User: A tryptophan in the middle of a strand stands out on this target, a bacterial cupin domain, because several residues of a designed minibinder crowd around it. These are the two chains, each numbered from its first residue.
Target sequence: MEIEVRKPTPEELEKLNIKSWPIWEKEESSFDWYYDEQETCYFLEGEVEVELPDGRRIKVEKGDLAVFPQGLKCKWNIKKAVRKHYNFG
Starting binder sequence: GSNIENMRPFSFWARVPPKKLKETEKAVKKTVREYLRELGYEVEDEDLPGINLFPKNGGLRIAVNLTEKFPLSDEELEELERRVREAAKRFQ

Structure prediction before any mutation:
């Protein structure tokens, strides 16, 4: 079970219609999380280190598109306050 | 530290205006902290379960994830959800 992280092209952002997605914001913090459905995110601001159960750490930051698969268990370590578009499903 | 493998999540949607998200989050955190303490747990801010509120359809999806640090019975988890739902209703 893998987290996809990449810098999307402007064409990809337009095809996904990112601007229509709601905004989520969270201050510096840490919390455990479980994804009961897939989440696709586009980070407008912030930096997070996502820790996987096997000990790997994945960085997600401003300008990244990230896809968190359904069933993923992880720990979020927000290093810089996050503002992101998100879509569940 | 927390044990990710034993998470006990619940979530629900509430008709709470997204502009009241921060107020609602504070109330939910307080509710979770108070109930866990009522059950006898020592709870510090860094020990709180994952609590996230997501704007959705003119309201908020409220989601709580407990770890094994707080091994609630099924009945206790149901009561926590009931209390969190009641806390959110105050902001509708």
What does the starting interface look like?

Expert: The tryptophan is the target's Trp33. The binder's Met7, Asn52, Phe54, Ala63 and Asn65 all rest against it. Phe54 also reaches the target's Trp24, Tyr86 and Phe88, making a greasy, aromatic center. Charged pairs surround it: binder Glu25 with target Lys26, and binder Arg61 with target Asp36. The structures and the rankings are both computed, so any predicted effect on binding may turn out to be wrong.

User: Start with Asn52, on the binder's second strand. It hydrogen-bonds to the target's Lys26 and sits against Phe31 and Trp33. What happens with the mutation N52T?

Expert: The mutant ranks worse, so the working design stays as it is. The model finds no reliable placement for this variant, which leaves no new contacts to read. Threonine is smaller and lacks asparagine's amide group, so it probably replaces the lost interactions poorly.

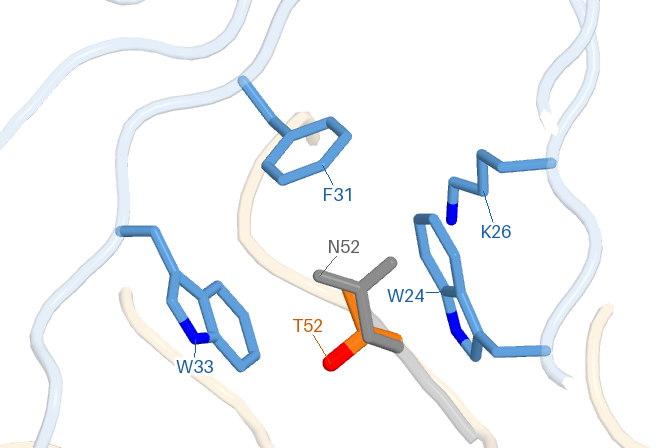
N52T laid onto the earlier design's pose, with the old side chain gray, the new one orange and the target's Trp24, Lys26, Phe31 and Trp33 blue. In every panel, a dashed line is a polar contact in that particular model; the text follows the consensus of the predictions, so the two can differ.

User: What about N52D at the same position? Aspartate is close to asparagine in size, and its negative charge faces a lysine.

Expert: The modelled interaction gets weaker here too, and the asparagine stays. Again there is no dependable pose. Opposite charge alone doesn't seem to be enough; a likely cost is placing a full charge beside the aromatic Phe31 and Trp33.

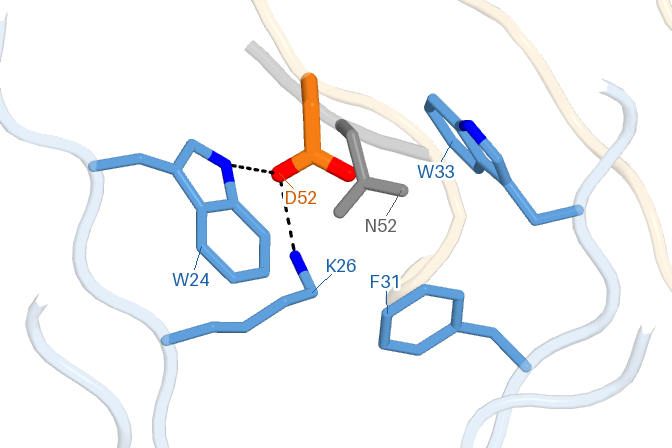
N52D beside the target's Trp24, Lys26, Phe31 and Trp33.

User: Now two mutations together, near the binder's start: I4F and P9E. Ile4, in a loop, touches the target's Lys73 and Cys74. Pro9, on the first strand, touches Tyr34.

Expert: This mutant ranks better and becomes the working design. Phe4 now covers Asp32, Pro53, Lys73, Cys74 and Lys75, while Glu9 keeps its contact with Tyr34. Elsewhere, binder Ser2 gains hydrogen bonds to the target's Glu51, but Glu25 loses its salt bridge with Lys26. The larger phenylalanine may help by covering more surface, though the pair can't show which mutation matters.

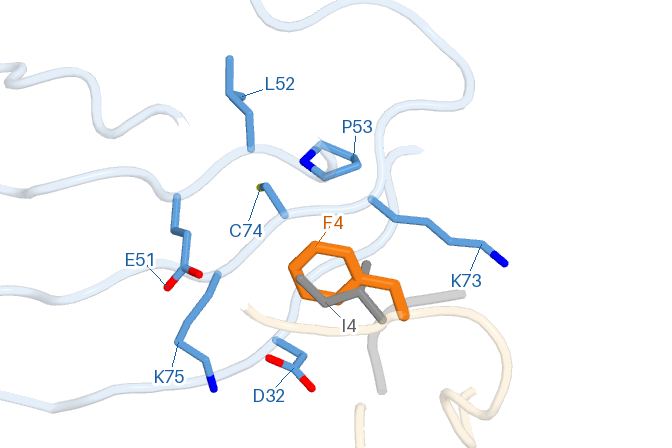
I4F beside the target's Asp32, Glu51, Leu52, Pro53, Lys73, Cys74 and Lys75.

User: Next, G50L with P55R. Gly50 is in a loop and only grazes Phe31 and Trp33. Pro55, on the second strand, offers a backbone hydrogen bond to the target's Tyr86.

Expert: The mutant ranks worse than the working design, and neither mutation is kept. Leu50 does settle against Phe31 and Trp33, and Arg55 reaches Pro22 while keeping the backbone bond to Tyr86. But Ser2 loses a hydrogen bond to Glu51, Met7 loses Lys73, and Pro49 loses its backbone bond to Lys26. Those losses may outweigh the added contact, and the blame can't be divided between the two mutations.

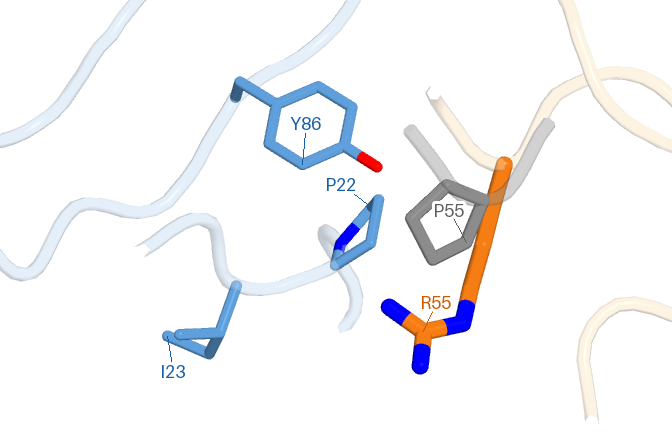
P55R beside the target's Pro22, Ile23 and Tyr86.

User: Take Asn65, on the third strand. It lies against the target's Asp32 and Trp33, and its side chain hydrogen-bonds to the backbone of Tyr34. What does N65I do?

Expert: Predicted binding drops, so Asn65 remains. Ile65 still lies against Asp32 and Trp33, but it can't make the hydrogen bond. Losing that polar link is a plausible reason, even though the Glu25 to Lys26 salt bridge returns in this model.

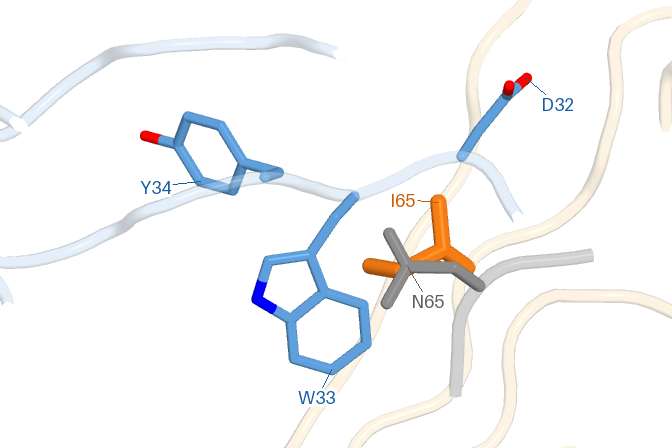
N65I beside the target's Asp32, Trp33 and Tyr34.

User: Ile51, on the second strand, only brushes the target's Lys26. Does I51E make use of that lysine's positive charge?

Expert: No; the mutant ranks far worse, and Ile51 stays. The model gives no trustworthy pose, so no salt bridge can be claimed. On charge alone glutamate should suit a lysine, and the contacts don't explain so large a drop.

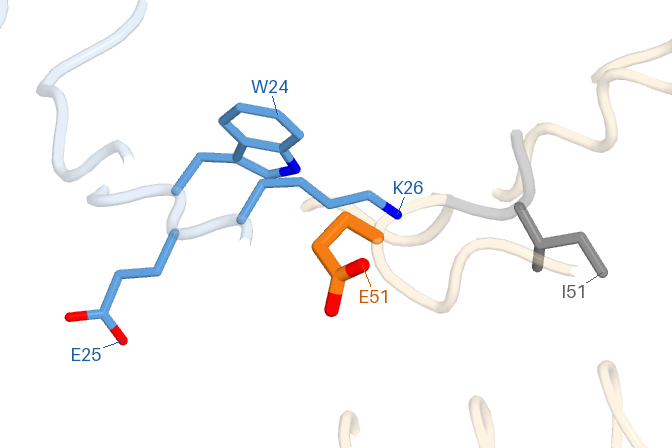
I51E laid onto the earlier design's pose, beside the target's Trp24, Glu25 and Lys26.

User: And P49N? Pro49 sits at the second helix, with a backbone hydrogen bond to the target's Lys26 and contact with Ser30 and Phe31.

Expert: The modelled interaction gets much stronger, and Asn49 joins the working design. The backbone bond to Lys26 remains, and the residue now touches Ser29 and Phe31. Its side chain also hydrogen-bonds to the backbone of Ser30, something proline's side chain cannot do. That extra bond may contribute to the gain.

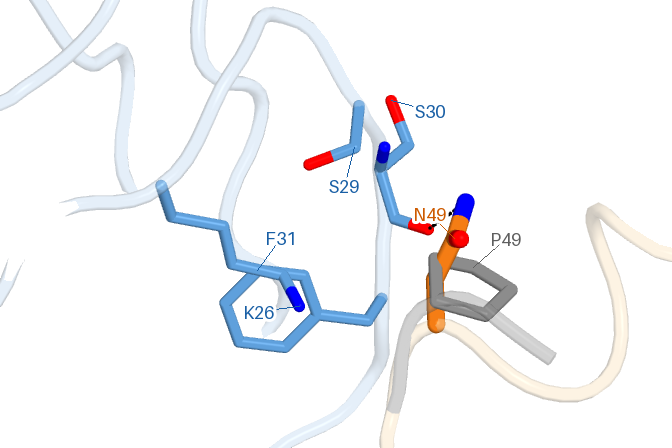
P49N beside the target's Lys26, Ser29, Ser30 and Phe31.

User: Back to Asn65, which still touches Trp33 and bonds to the backbone of Tyr34. What if it becomes a smaller polar residue, N65S?

Expert: The ranking is about level with the working design, so the mutation isn't adopted. Ser65 keeps contact with Trp33, and its side chain hydrogen-bonds to the backbone of Asp32 instead of Tyr34. Together with the isoleucine result, this suggests that a side chain able to hydrogen-bond matters more here than asparagine itself.

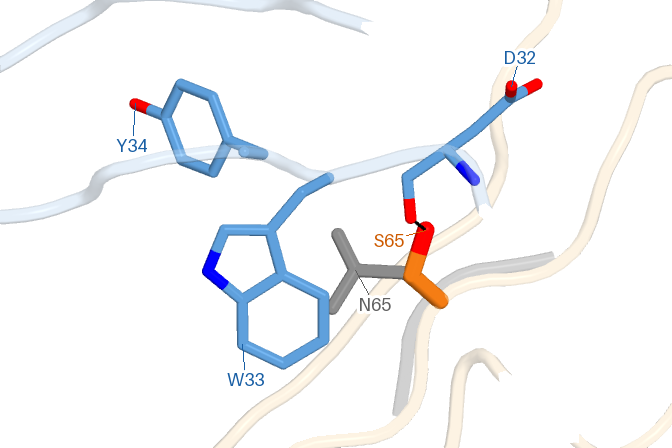
N65S beside the target's Asp32, Trp33 and Tyr34.

User: Try I51E again, this time with P55M. Ile51 still just skims Lys26, and Pro55 still holds Tyr86 through its backbone.

Expert: There is no real change in rank, and the working design stands. Glu51 touches Lys26 as lightly as isoleucine does. Met55 adds contact with Pro22 and Tyr86 and keeps the backbone bond. Nearby, binder Lys56 pairs with the target's Asp36, while Ser11 and Arg61 let go of it. Glu51 is tolerated here, unlike before, but both its partner mutation and the background differ, so the cause stays open.

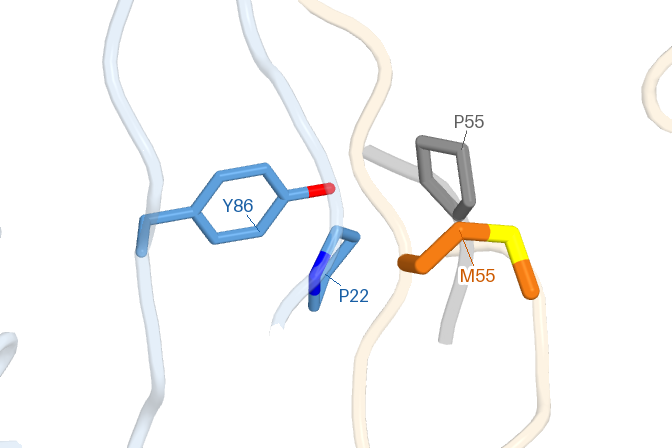
P55M beside the target's Pro22 and Tyr86.

User: What about reshaping the aromatic center with N52W and F54V? Asn52 bonds to Lys26 and touches Trp33; Phe54 touches Trp24, Trp33, Tyr86 and Phe88.

Expert: The mutant ranks far worse, and both original residues stay. Trp52 spreads over Trp24, Trp33, Glu39 and Phe88, but gives up the hydrogen bond to Lys26. Val54 reaches only Tyr86 and Phe88. Backbone bonds from Asn49 to Lys26 and from Pro55 to Tyr86 disappear as well. A bulky tryptophan may push neighbors out of place, and the smaller valine covers less, but the two effects can't be separated.

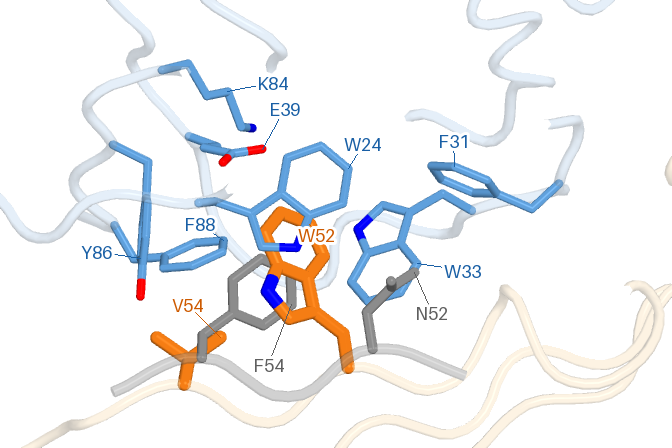
N52W and F54V beside the target's Trp24, Phe31, Trp33, Glu39, Lys84, Tyr86 and Phe88.

User: Asn52 once more, with the same contacts as before: N52K?

Expert: This ranks far worse as well, and Asn52 is retained. No convincing pose emerges. A likely reason is simple: a positive lysine is placed where asparagine meets the target's own positive Lys26, and like charges repel.

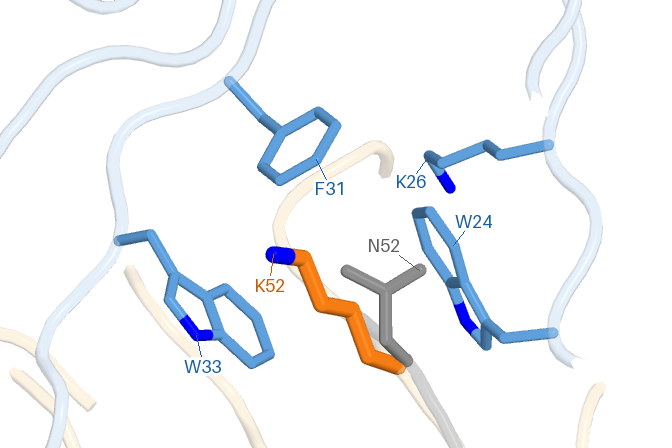
N52K laid onto the earlier design's pose, beside the target's Trp24, Lys26, Phe31 and Trp33.

User: Next, M7R together with N65F. Met7, in a loop, touches Asp32, Trp33 and Lys73. Asn65 has its contact with Trp33 and its bond to the backbone of Tyr34.

Expert: Predicted binding falls sharply, and the working design is unchanged. Arg7 has no lasting contact with the target. Phe65 lies against Trp33 and Tyr34 but loses the side-chain hydrogen bond, as isoleucine did. Glu9 also loses Tyr34, and Ser11 its bond to Asp36. Lost contact at position 7 and lost polarity at 65 could both contribute; the pair doesn't say how much each costs.

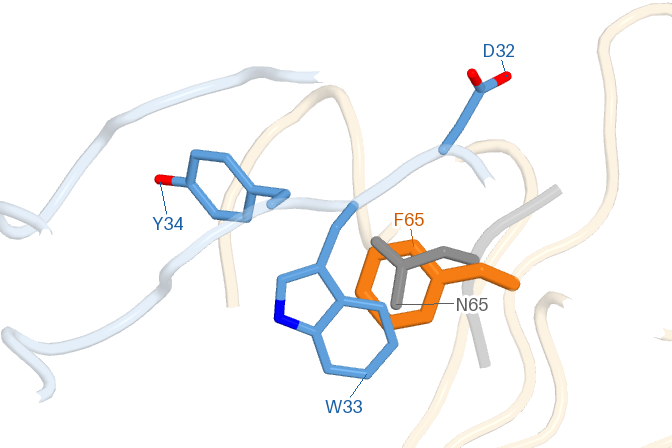
N65F beside the target's Asp32, Trp33 and Tyr34.

User: Now F4I with N49F. Phe4 covers Asp32, Pro53, Lys73, Cys74 and Lys75, while Asn49 bonds to Lys26 and Ser30 and touches Ser29 and Phe31.

Expert: The mutant ranks about the same, so Phe4 and Asn49 stay. Ile4 keeps Lys73, Cys74 and Lys75 but not Asp32 or Pro53. Phe49 keeps the backbone bond to Lys26 and rests on Ser29, Ser30 and Phe31, without asparagine's side-chain bond. So neither that bond nor the wider reach of Phe4 is clearly essential, although one change could be masking the other.

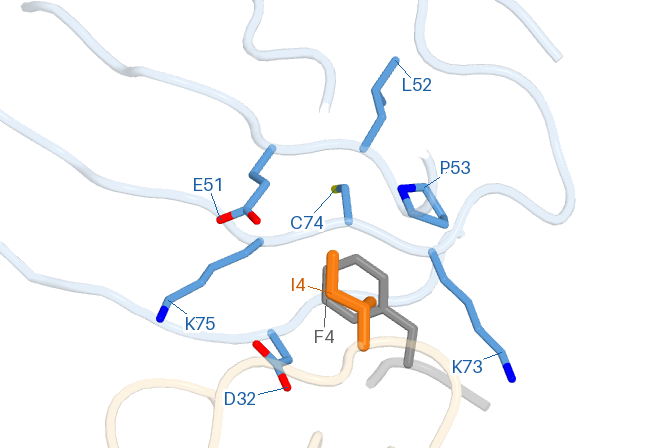
F4I beside the target's Asp32, Glu51, Leu52, Pro53, Lys73, Cys74 and Lys75.

User: How does P55E do? Pro55 contributes its backbone hydrogen bond to Tyr86.

Expert: It ranks better, and Glu55 enters the working design. The backbone bond remains, and the new side chain reaches the target's Pro22. Arginine and methionine also reach Pro22 in mutants that don't rank better, so that contact alone doesn't account for the gain.

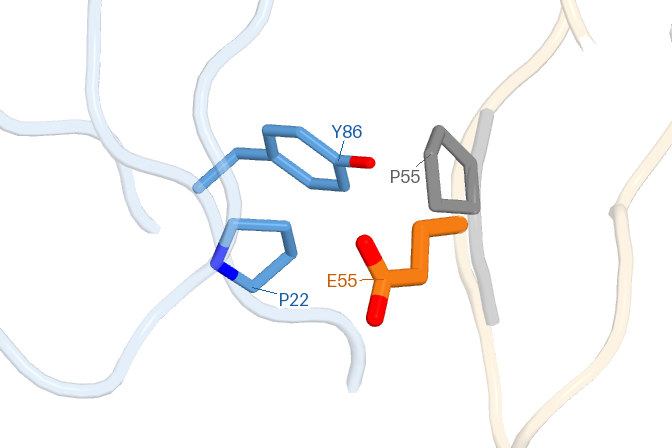
P55E beside the target's Pro22 and Tyr86.

User: What about the very first residue, Gly1, which has no steady contact with the target? The mutation is G1L.

Expert: The ranking hardly moves, and Gly1 stays. Leu1 only skims Pro53 and Asp54, so it probably adds too little contact to matter.

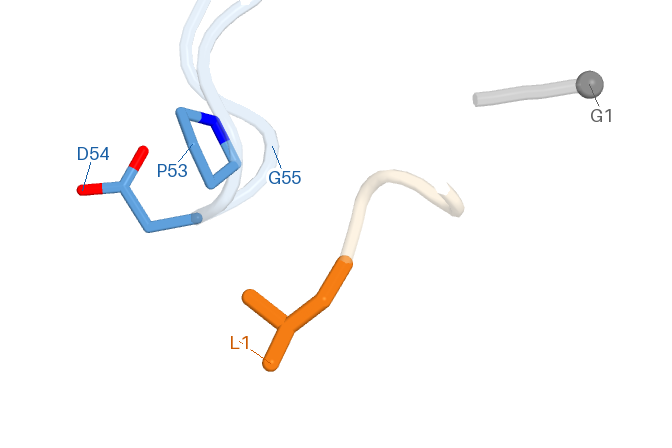
G1L, with the old binder laid onto the new pose, beside the target's Pro53, Asp54 and Gly55.

User: And K56R, on the second strand? Lys56 forms a salt bridge with the target's Glu37 and rests on Phe88.

Expert: It ranks level with the working design, and Lys56 is kept. Arg56 makes the same salt bridge and the same contact with Phe88. Both side chains are long and positive, which likely explains why the swap is neutral.

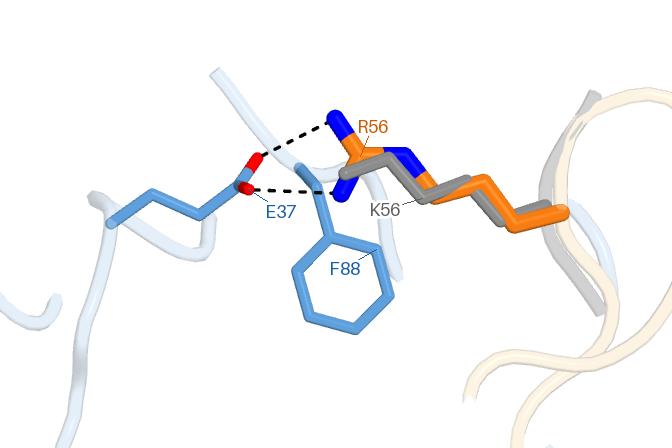
K56R beside the target's Glu37 and Phe88.

User: Where does that leave the working design, and what does this target want from a binder?

Expert: The overall best is the design carrying I4F, P9E, P49N and P55E, which ranks far better than the start.
Final binder sequence: GSNFENMREFSFWARVPPKKLKETEKAVKKTVREYLRELGYEVEDEDLNGINLFEKNGGLRIAVNLTEKFPLSDEELEELERRVREAAKRFQ

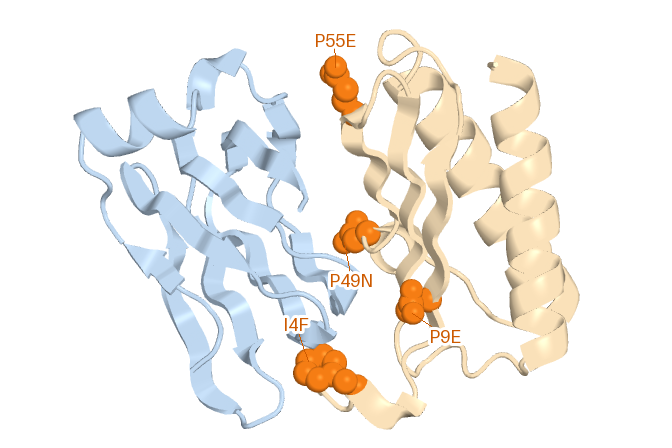
The whole final complex, with the target pale blue, the binder pale orange and the side chains that differ from the start shown as orange spheres.

User: Which positions carry the interface, and what should a designer avoid?

Expert: The predictions most clearly favor asparagine at 52, beside Lys26 and Trp33. Threonine, aspartate and lysine all rank worse there, and so does tryptophan when paired with F54V. Position 65 favors a small polar side chain that can hydrogen-bond to the target's backbone next to Trp33: asparagine and serine rank alike, while isoleucine ranks worse, as does phenylalanine in its pair.

Position 49 favors asparagine over proline, with phenylalanine possibly acceptable. At 55, glutamate ranks better than proline, for reasons the contacts leave unclear. Position 4 suits a greasy side chain, and the case for phenylalanine over isoleucine is unsettled. Position 56 accepts either long, positive residue, facing Glu37.

Phe54 fills the aromatic pocket of Trp24, Trp33, Tyr86 and Phe88, and Met7 covers Asp32 and Trp33. Keeping both looks prudent, though each is tested only alongside another mutation. Arg61, paired with Asp36, is never tested.

What the predictions advise against is a positive charge at 52 beside Lys26, a purely greasy residue at 65, and the assumption that more contact or an opposite charge must help. Glutamate at 51 is a caution: it ranks far worse in one background and neutral in another, alongside P55M.